Side-chain replacements in a nanobody against a DUF1488 protein

The target is a DUF1488 domain-containing protein from Burkholderiaceae.

Target sequence: MTSKLSIHAAISADRASVSFVAFSREQAIQCNITRKALEQYFWAPVGASDERLLKALSDGYERISARVHRKFLAHPSTSIYLDVIDFSS

Starting nanobody, numbered sequentially along the chain: EVQLVESGGGVVQPGGSLRLSCAASGFTFSRYYMEWVRQAPGKGPEWVSSIVGNNNFPLYADSVKGRFTISRDNSKNTLYLQMNSLRPEDTALYYCARGKLGFGIYRPLDYDYSSQGTLVTVSS

Structure prediction before any mutation:
Amino acid sequence: MTSKLSIHAAISADRASVSFVAFSREQAIQCNITRKALEQYFWAPVGASDERLLKALSDGYERISARVHRKFLAHPSTSIYLDVIDFSS
Amino acid sequence: EVQLVESGGGVVQPGGSLRLSCAASGFTFSRYYMEWVRQAPGKGPEWVSSIVGNNNFPLYADSVKGRFTISRDNSKNTLYLQMNSLRPEDTALYYCARGKLGFGIYRPLDYDYSSQGTLVTVSS
Repeated sequence: MTSKLSIHAAISADRASVSFVAFSREQAIQCNITRKALEQYFWAPVGASDERLLKALSDGYERISARVHRKFLAHPSTSIYLDVIDFSS
Repeated sequence: EVQLVESGGGVVQPGGSLRLSCAASGFTFSRYYMEWVRQAPGKGPEWVSSIVGNNNFPLYADSVKGRFTISRDNSKNTLYLQMNSLRPEDTALYYCARGKLGFGIYRPLDYDYSSQGTLVTVSS
């Protein structure tokens, strides 16, 4: 049974995005997801506190991980950005 | 059989240094990210540092940034933790752990094997 593990993440200086790390094929991928994506698709209220943004990232772990994975497979990179367009449709 | 065997613990004065080693066997070491974890008396496990095998990307807990350095030598199947500027609050049982294989957002303490641990005591 997996415990509720915390994601190692940080809010950007302008508070418009959250950075985190993903792991693929034994390499680290530096990831960012916009506040707008978290507010629109991951249950963070508009204007959410830092704590609620981090909670939204954690609650969306599987969906966000899957999107990072797909973007990495399409264009392998050590840096991946996720915005609202990545979760539409 | 997966084995992780750590060494290098001991008693040191505040401001001192220690270097921990973790010898790995029974798996392809370079394919796994590795972690150092510590557990102080009466507390739960605390993630200290991680390093990814293929691109040597280190991560650190805020409490140890600038003082601790994680490294690995894939030719020797060995993980290291250089601990400098030690403080009494660094006193704990330190162990190394092998991260789970797979894709996903990195979560500290998400490991499948760990060593038994080596005690580090920082006191004057």

All structures and binding effects described here are inferred by computation, not observed in experiments.

The first round makes the replacement Leu109→Asn in the binder's third hypervariable loop, and affinity is estimated to be lower than that of the starting design. Both side chains only graze target Leu5, and binder Arg107 gains contact with target Ser6, so the contacts do not explain the loss. The starting sequence remains the working design.

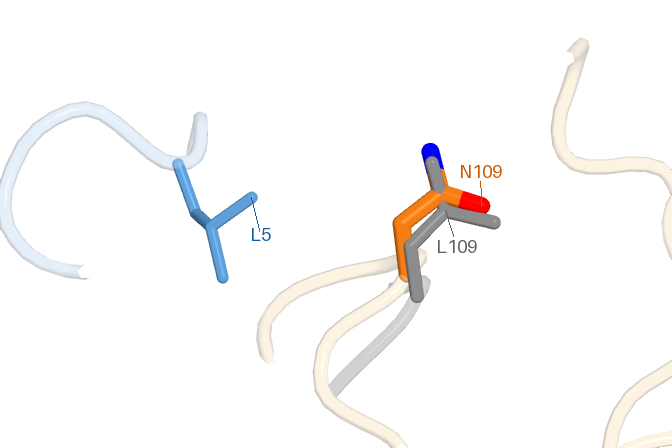
Leu109→Asn beside target Leu5, with the old side chain in gray, the new one in orange and the target in blue. Dashes in these pictures mark polar contacts in a single prediction; the description keeps to bonds found in a majority of the models.

Next comes Phe57→Tyr in the second loop, predicted to be a large improvement. Phenylalanine rests against target Ala28. Tyrosine keeps that contact, reaches target Val21 and forms a hydrogen bond with target Gln30. These additions plausibly explain its advantage over phenylalanine, though one comparison cannot show that either is required. Tyr57 enters the working design.

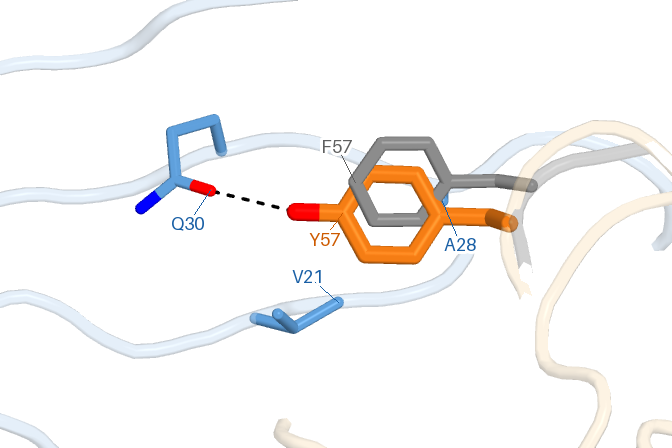
Phe57→Tyr with target Val21, Ala28 and Gln30.

At the same position, Tyr57→Asn is expected to weaken binding. The short amide only brushes target Ala28 and Gln30, giving up the ring's packing and the hydrogen bond. It probably offers too little nonpolar surface for this patch, and Tyr57 stays.

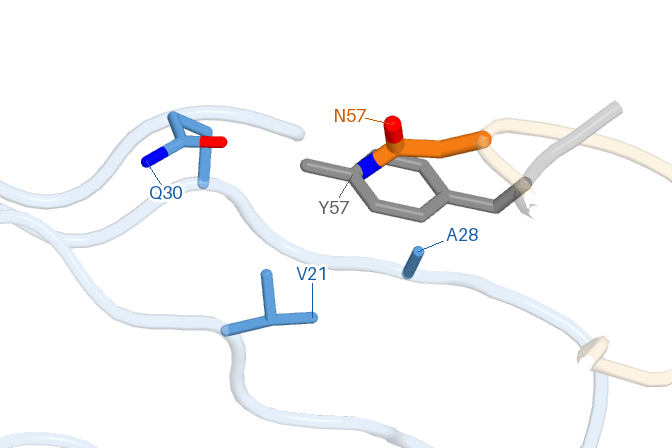
Tyr57→Asn with target Val21, Ala28 and Gln30.

Following Lys100→Phe in the third loop, computed affinity falls sharply relative to the working design. Lysine lightly touches target Phe23, whereas phenylalanine finds no lasting partner. So small a change in contact hardly accounts for the result, which may reflect the lost charge or an effect on loop shape.

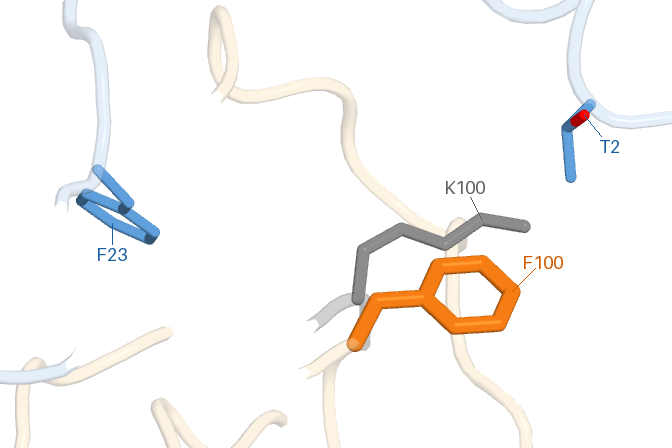
Lys100→Phe with target Thr2 and Phe23.

In the Gly102→Asp variant, predicted recognition of the target is poorer than in the working design. Glycine skims target Phe23, Ser24 and Arg25, and aspartate skims only the last two, forming no salt bridge with the arginine. The third loop may need glycine's backbone freedom here.

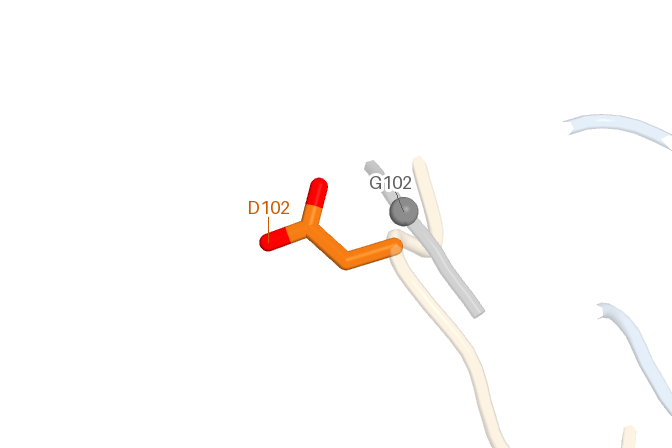
Gly102→Asp, with no target residue near enough to be drawn.

One residue along, the Phe103→Glu variant's affinity is estimated to be far below that of the working design. The ring lies against target Ser24 and His69. Glutamate still meets Ser24 and forms hydrogen bonds with target His69 and the backbone of target Arg25, but the backbone bond between binder Asn54 and target Glu26 disappears. The new bonds apparently cannot repay the cost of removing a ring and drawing a charge out of water.

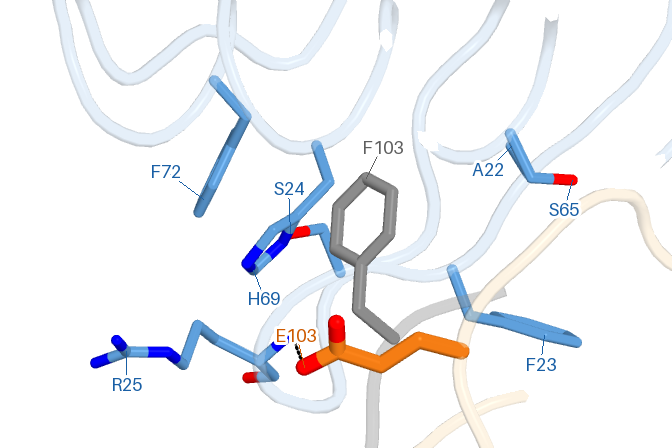
Phe103→Glu among target residues including Ser24, Arg25 and His69.

The round testing Tyr33→Met, in the first loop, is a predicted setback. Both residues pack against target Phe23, so the difference may lie in the quality of that contact: a rigid aromatic ring may fit it better than a flexible thioether chain.

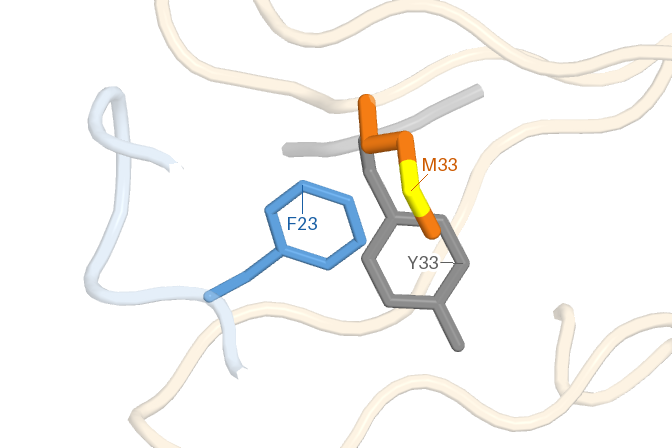
Tyr33→Met with target Phe23.

Tyr106→His, in the third loop, greatly weakens modelled binding. The backbone hydrogen bond with target Val21 survives, but the packing against that valine is lost, while binder Val52 gains contacts with target Glu26 and Gln27. The smaller, more polar ring probably covers this target strand less well.

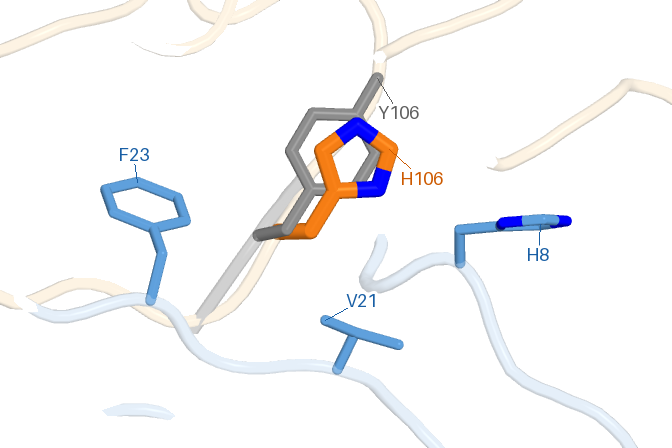
Tyr106→His with target His8, Val21 and Phe23.

After Val52→Tyr in the second loop, predicted affinity drops far below that of the working design. Valine sits against target Ala28. Tyrosine spreads over target Phe23, Glu26, Gln27 and Ala28 and forms hydrogen bonds with the target backbone from Arg25 to Gln27, yet binder Asn54 loses its backbone bond to Glu26. The bulky ring may win its contacts by pushing its own loop out of place.

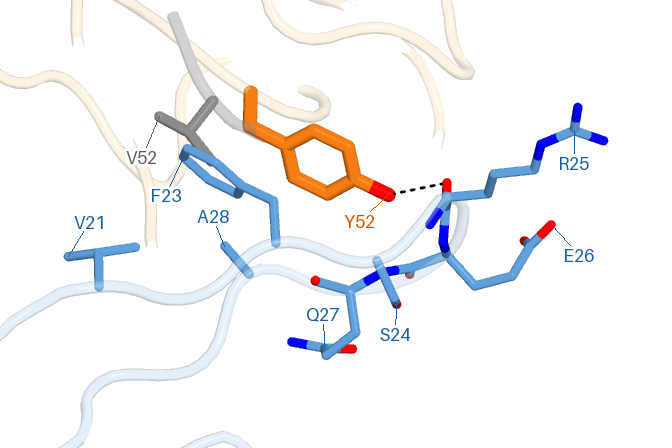
Val52→Tyr with target Val21 and the stretch from Phe23 to Ala28.

With Lys100→Ile, recognition is computed to be much poorer than in the working design. Like phenylalanine, isoleucine loses the faint contact with target Phe23 and makes no stable substitute, although other binder residues gain contacts. That both hydrophobic residues fare badly suggests an indirect role for lysine's charge or polarity.

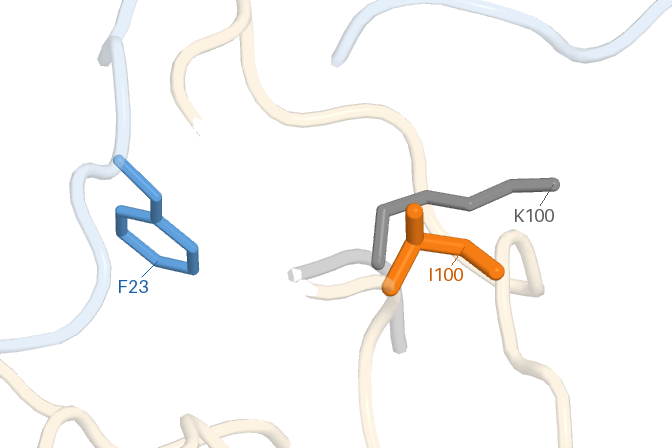
Lys100→Ile with target Phe23.

The Ser30→Asp variant, altered in the first loop, has a much lower estimated affinity than the working design. Neither residue holds a contact with the target, so direct interactions give no explanation. Repulsion from nearby target Glu26 is one possibility.

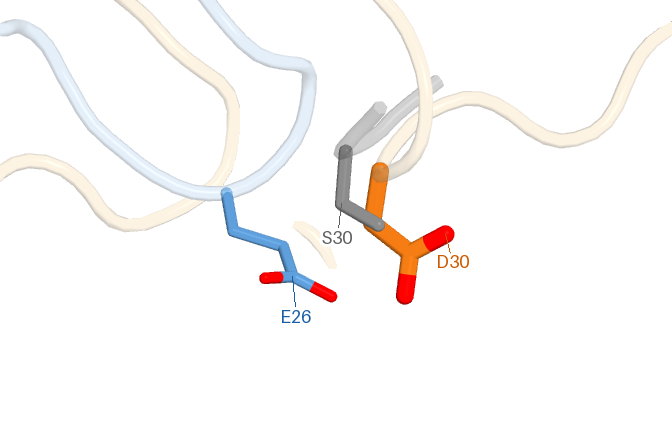
Ser30→Asp with target Glu26.

For Gly102→Tyr, the prediction is a large setback. Glycine's glancing contacts with target Phe23, Ser24 and Arg25 give way to equally faint ones with target Phe23 and Tyr61. Together with the aspartate result, this suggests that the loop accommodates a side chain poorly here.

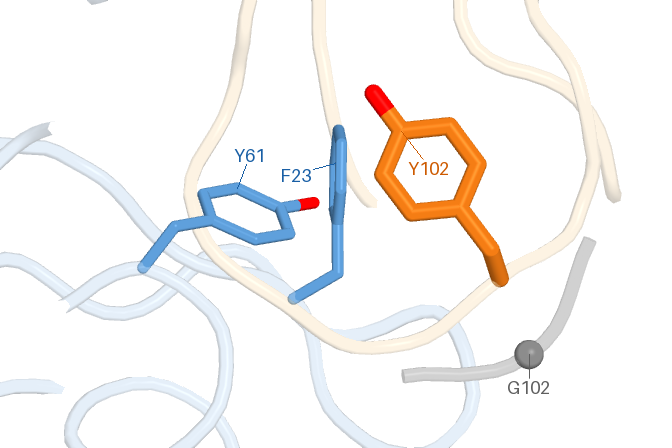
Gly102→Tyr with target Phe23 and Tyr61.

Tyr57→Leu is predicted to weaken binding. Leucine preserves the packing against target Val21 and Ala28 but lacks the hydrogen bond to target Gln30, while binder Asn56 gains one to the Ala28 backbone. The cause could be the lost bond or leucine's different shape, and the contacts cannot separate the two. The working design keeps Tyr57.

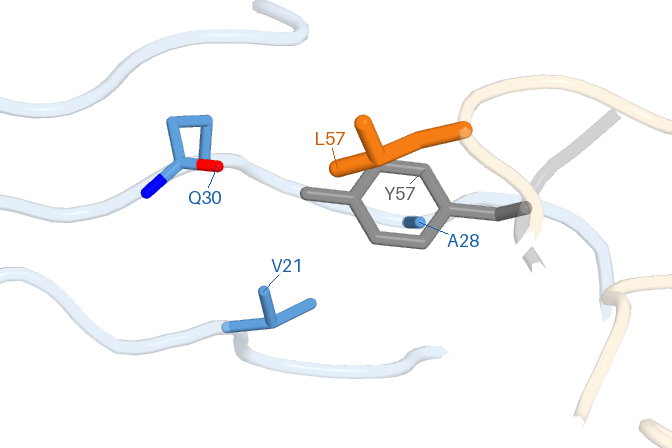
Tyr57→Leu with target Val21, Ala28 and Gln30.

Following Arg107→Glu in the third loop, expected affinity decreases steeply from that of the working design. Arginine lies across target Leu5, Ile7 and Tyr61. Glutamate reaches only Tyr61, and binder Asp110 also loses its hold on Leu5. Shorter reach and reversed charge may both contribute.

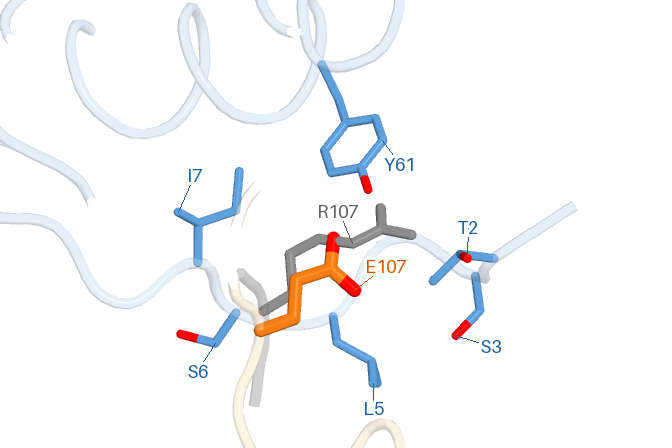
Arg107→Glu among target residues including Leu5, Ile7 and Tyr61.

In the Tyr57→Val variant, predicted recognition improves over the working design. Valine retains the packing against target Ala28 while giving up target Val21 and the hydrogen bond to target Gln30, so the contacts do not explain the gain. Its compact, β-branched shape may favor the local backbone conformation in a way the other residues tried here do not. Val57 replaces tyrosine in the working design.

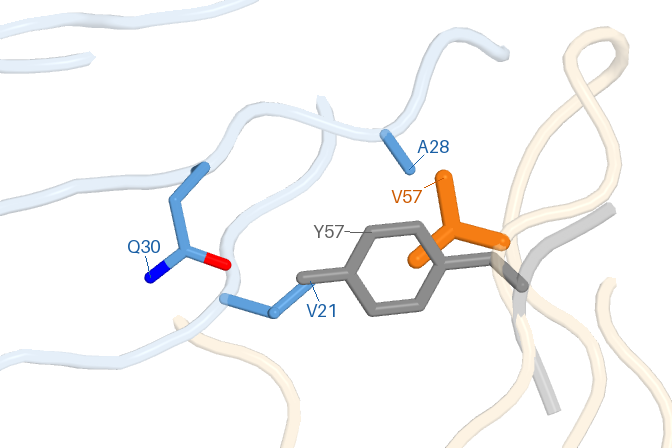
Tyr57→Val with target Val21, Ala28 and Gln30.

The Leu109→Trp variant's affinity is estimated to be far lower than that of the new working design. Despite its size, tryptophan only grazes target Leu5, as leucine does, and neighboring binder Asp110 loses its packing against that residue. With asparagine also disfavored, leucine may have the size and character that support this part of the loop.

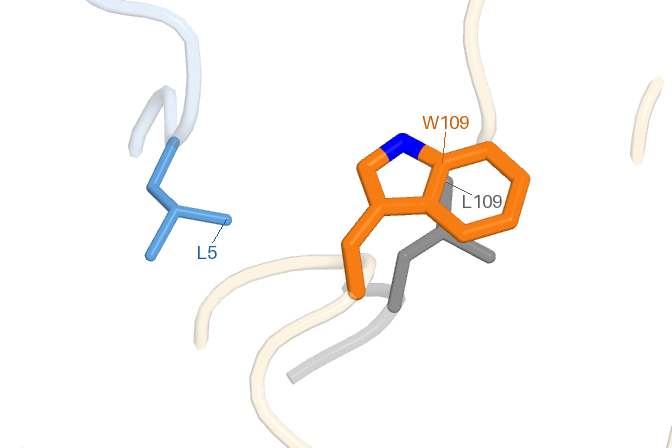
Leu109→Trp with target Leu5.

Arg107→Tyr amounts to a large predicted setback. Arginine spans target Leu5, Ile7 and Tyr61, but the tyrosine variant cannot be placed reliably on the target, so its contacts cannot be compared. Arg107 is retained.

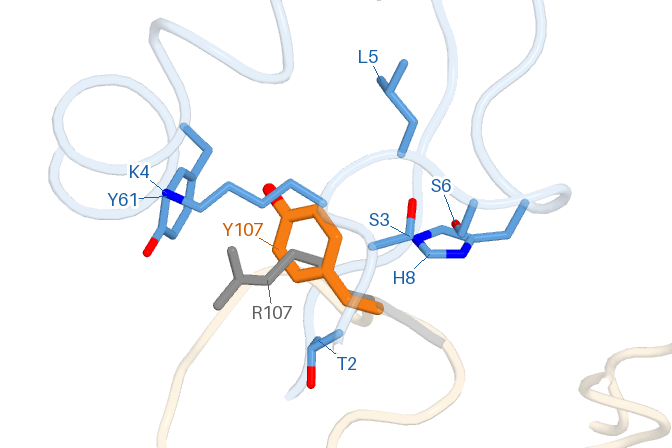
Arg107→Tyr among target residues including Leu5, His8 and Tyr61.

The best design overall differs from the start only by Phe57→Val, reached by way of tyrosine. It is predicted to bind far better than the starting nanobody, and its interface is modelled with confidence.

Final sequence: EVQLVESGGGVVQPGGSLRLSCAASGFTFSRYYMEWVRQAPGKGPEWVSSIVGNNNVPLYADSVKGRFTISRDNSKNTLYLQMNSLRPEDTALYYCARGKLGFGIYRPLDYDYSSQGTLVTVSS

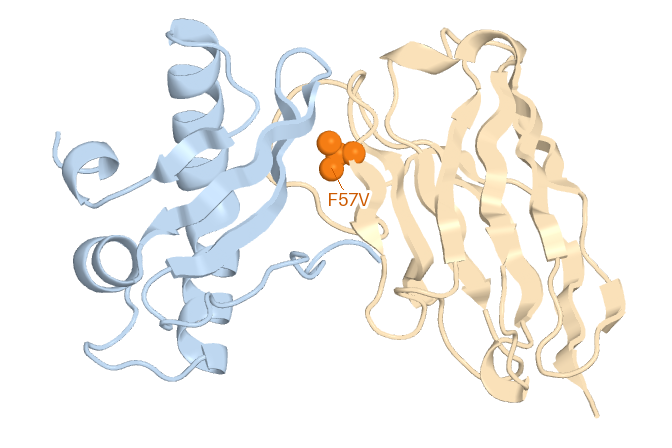
The whole final complex, with the target in pale blue, the binder in pale orange and the Phe57→Val side chain as orange spheres.

The predictions favor a binder whose third loop pairs with a target strand, through backbone hydrogen bonds from binder Gly104 to target Phe23 and from binder Tyr106 to target Val21. Around that pairing they prefer an aromatic Phe103 against target Ser24 and His69, the Tyr106 ring over target Val21, and a long, positive Arg107 across target Leu5, Ile7 and Tyr61. Binder Ile105, never varied, sits among target Ile7, Phe20, Tyr61, Ile64 and Ser65. In the other loops they favor an aromatic Tyr33 on target Phe23 and compact valines at binder positions 52 and 57 on target Ala28, with tyrosine the next best choice tried at 57.

The predictions disfavor acidic replacements at binder positions 30, 102, 103 and 107, hydrophobic substitutes for Lys100, and added bulk at 52, 102 and 109. Binder Ser30, Lys100, Gly102 and Leu109 are best kept although they touch the target little or not at all. Extra hydrogen bonds are no guarantee of better predicted binding, particularly when the backbone bond between binder Asn54 and target Glu26 is lost along the way.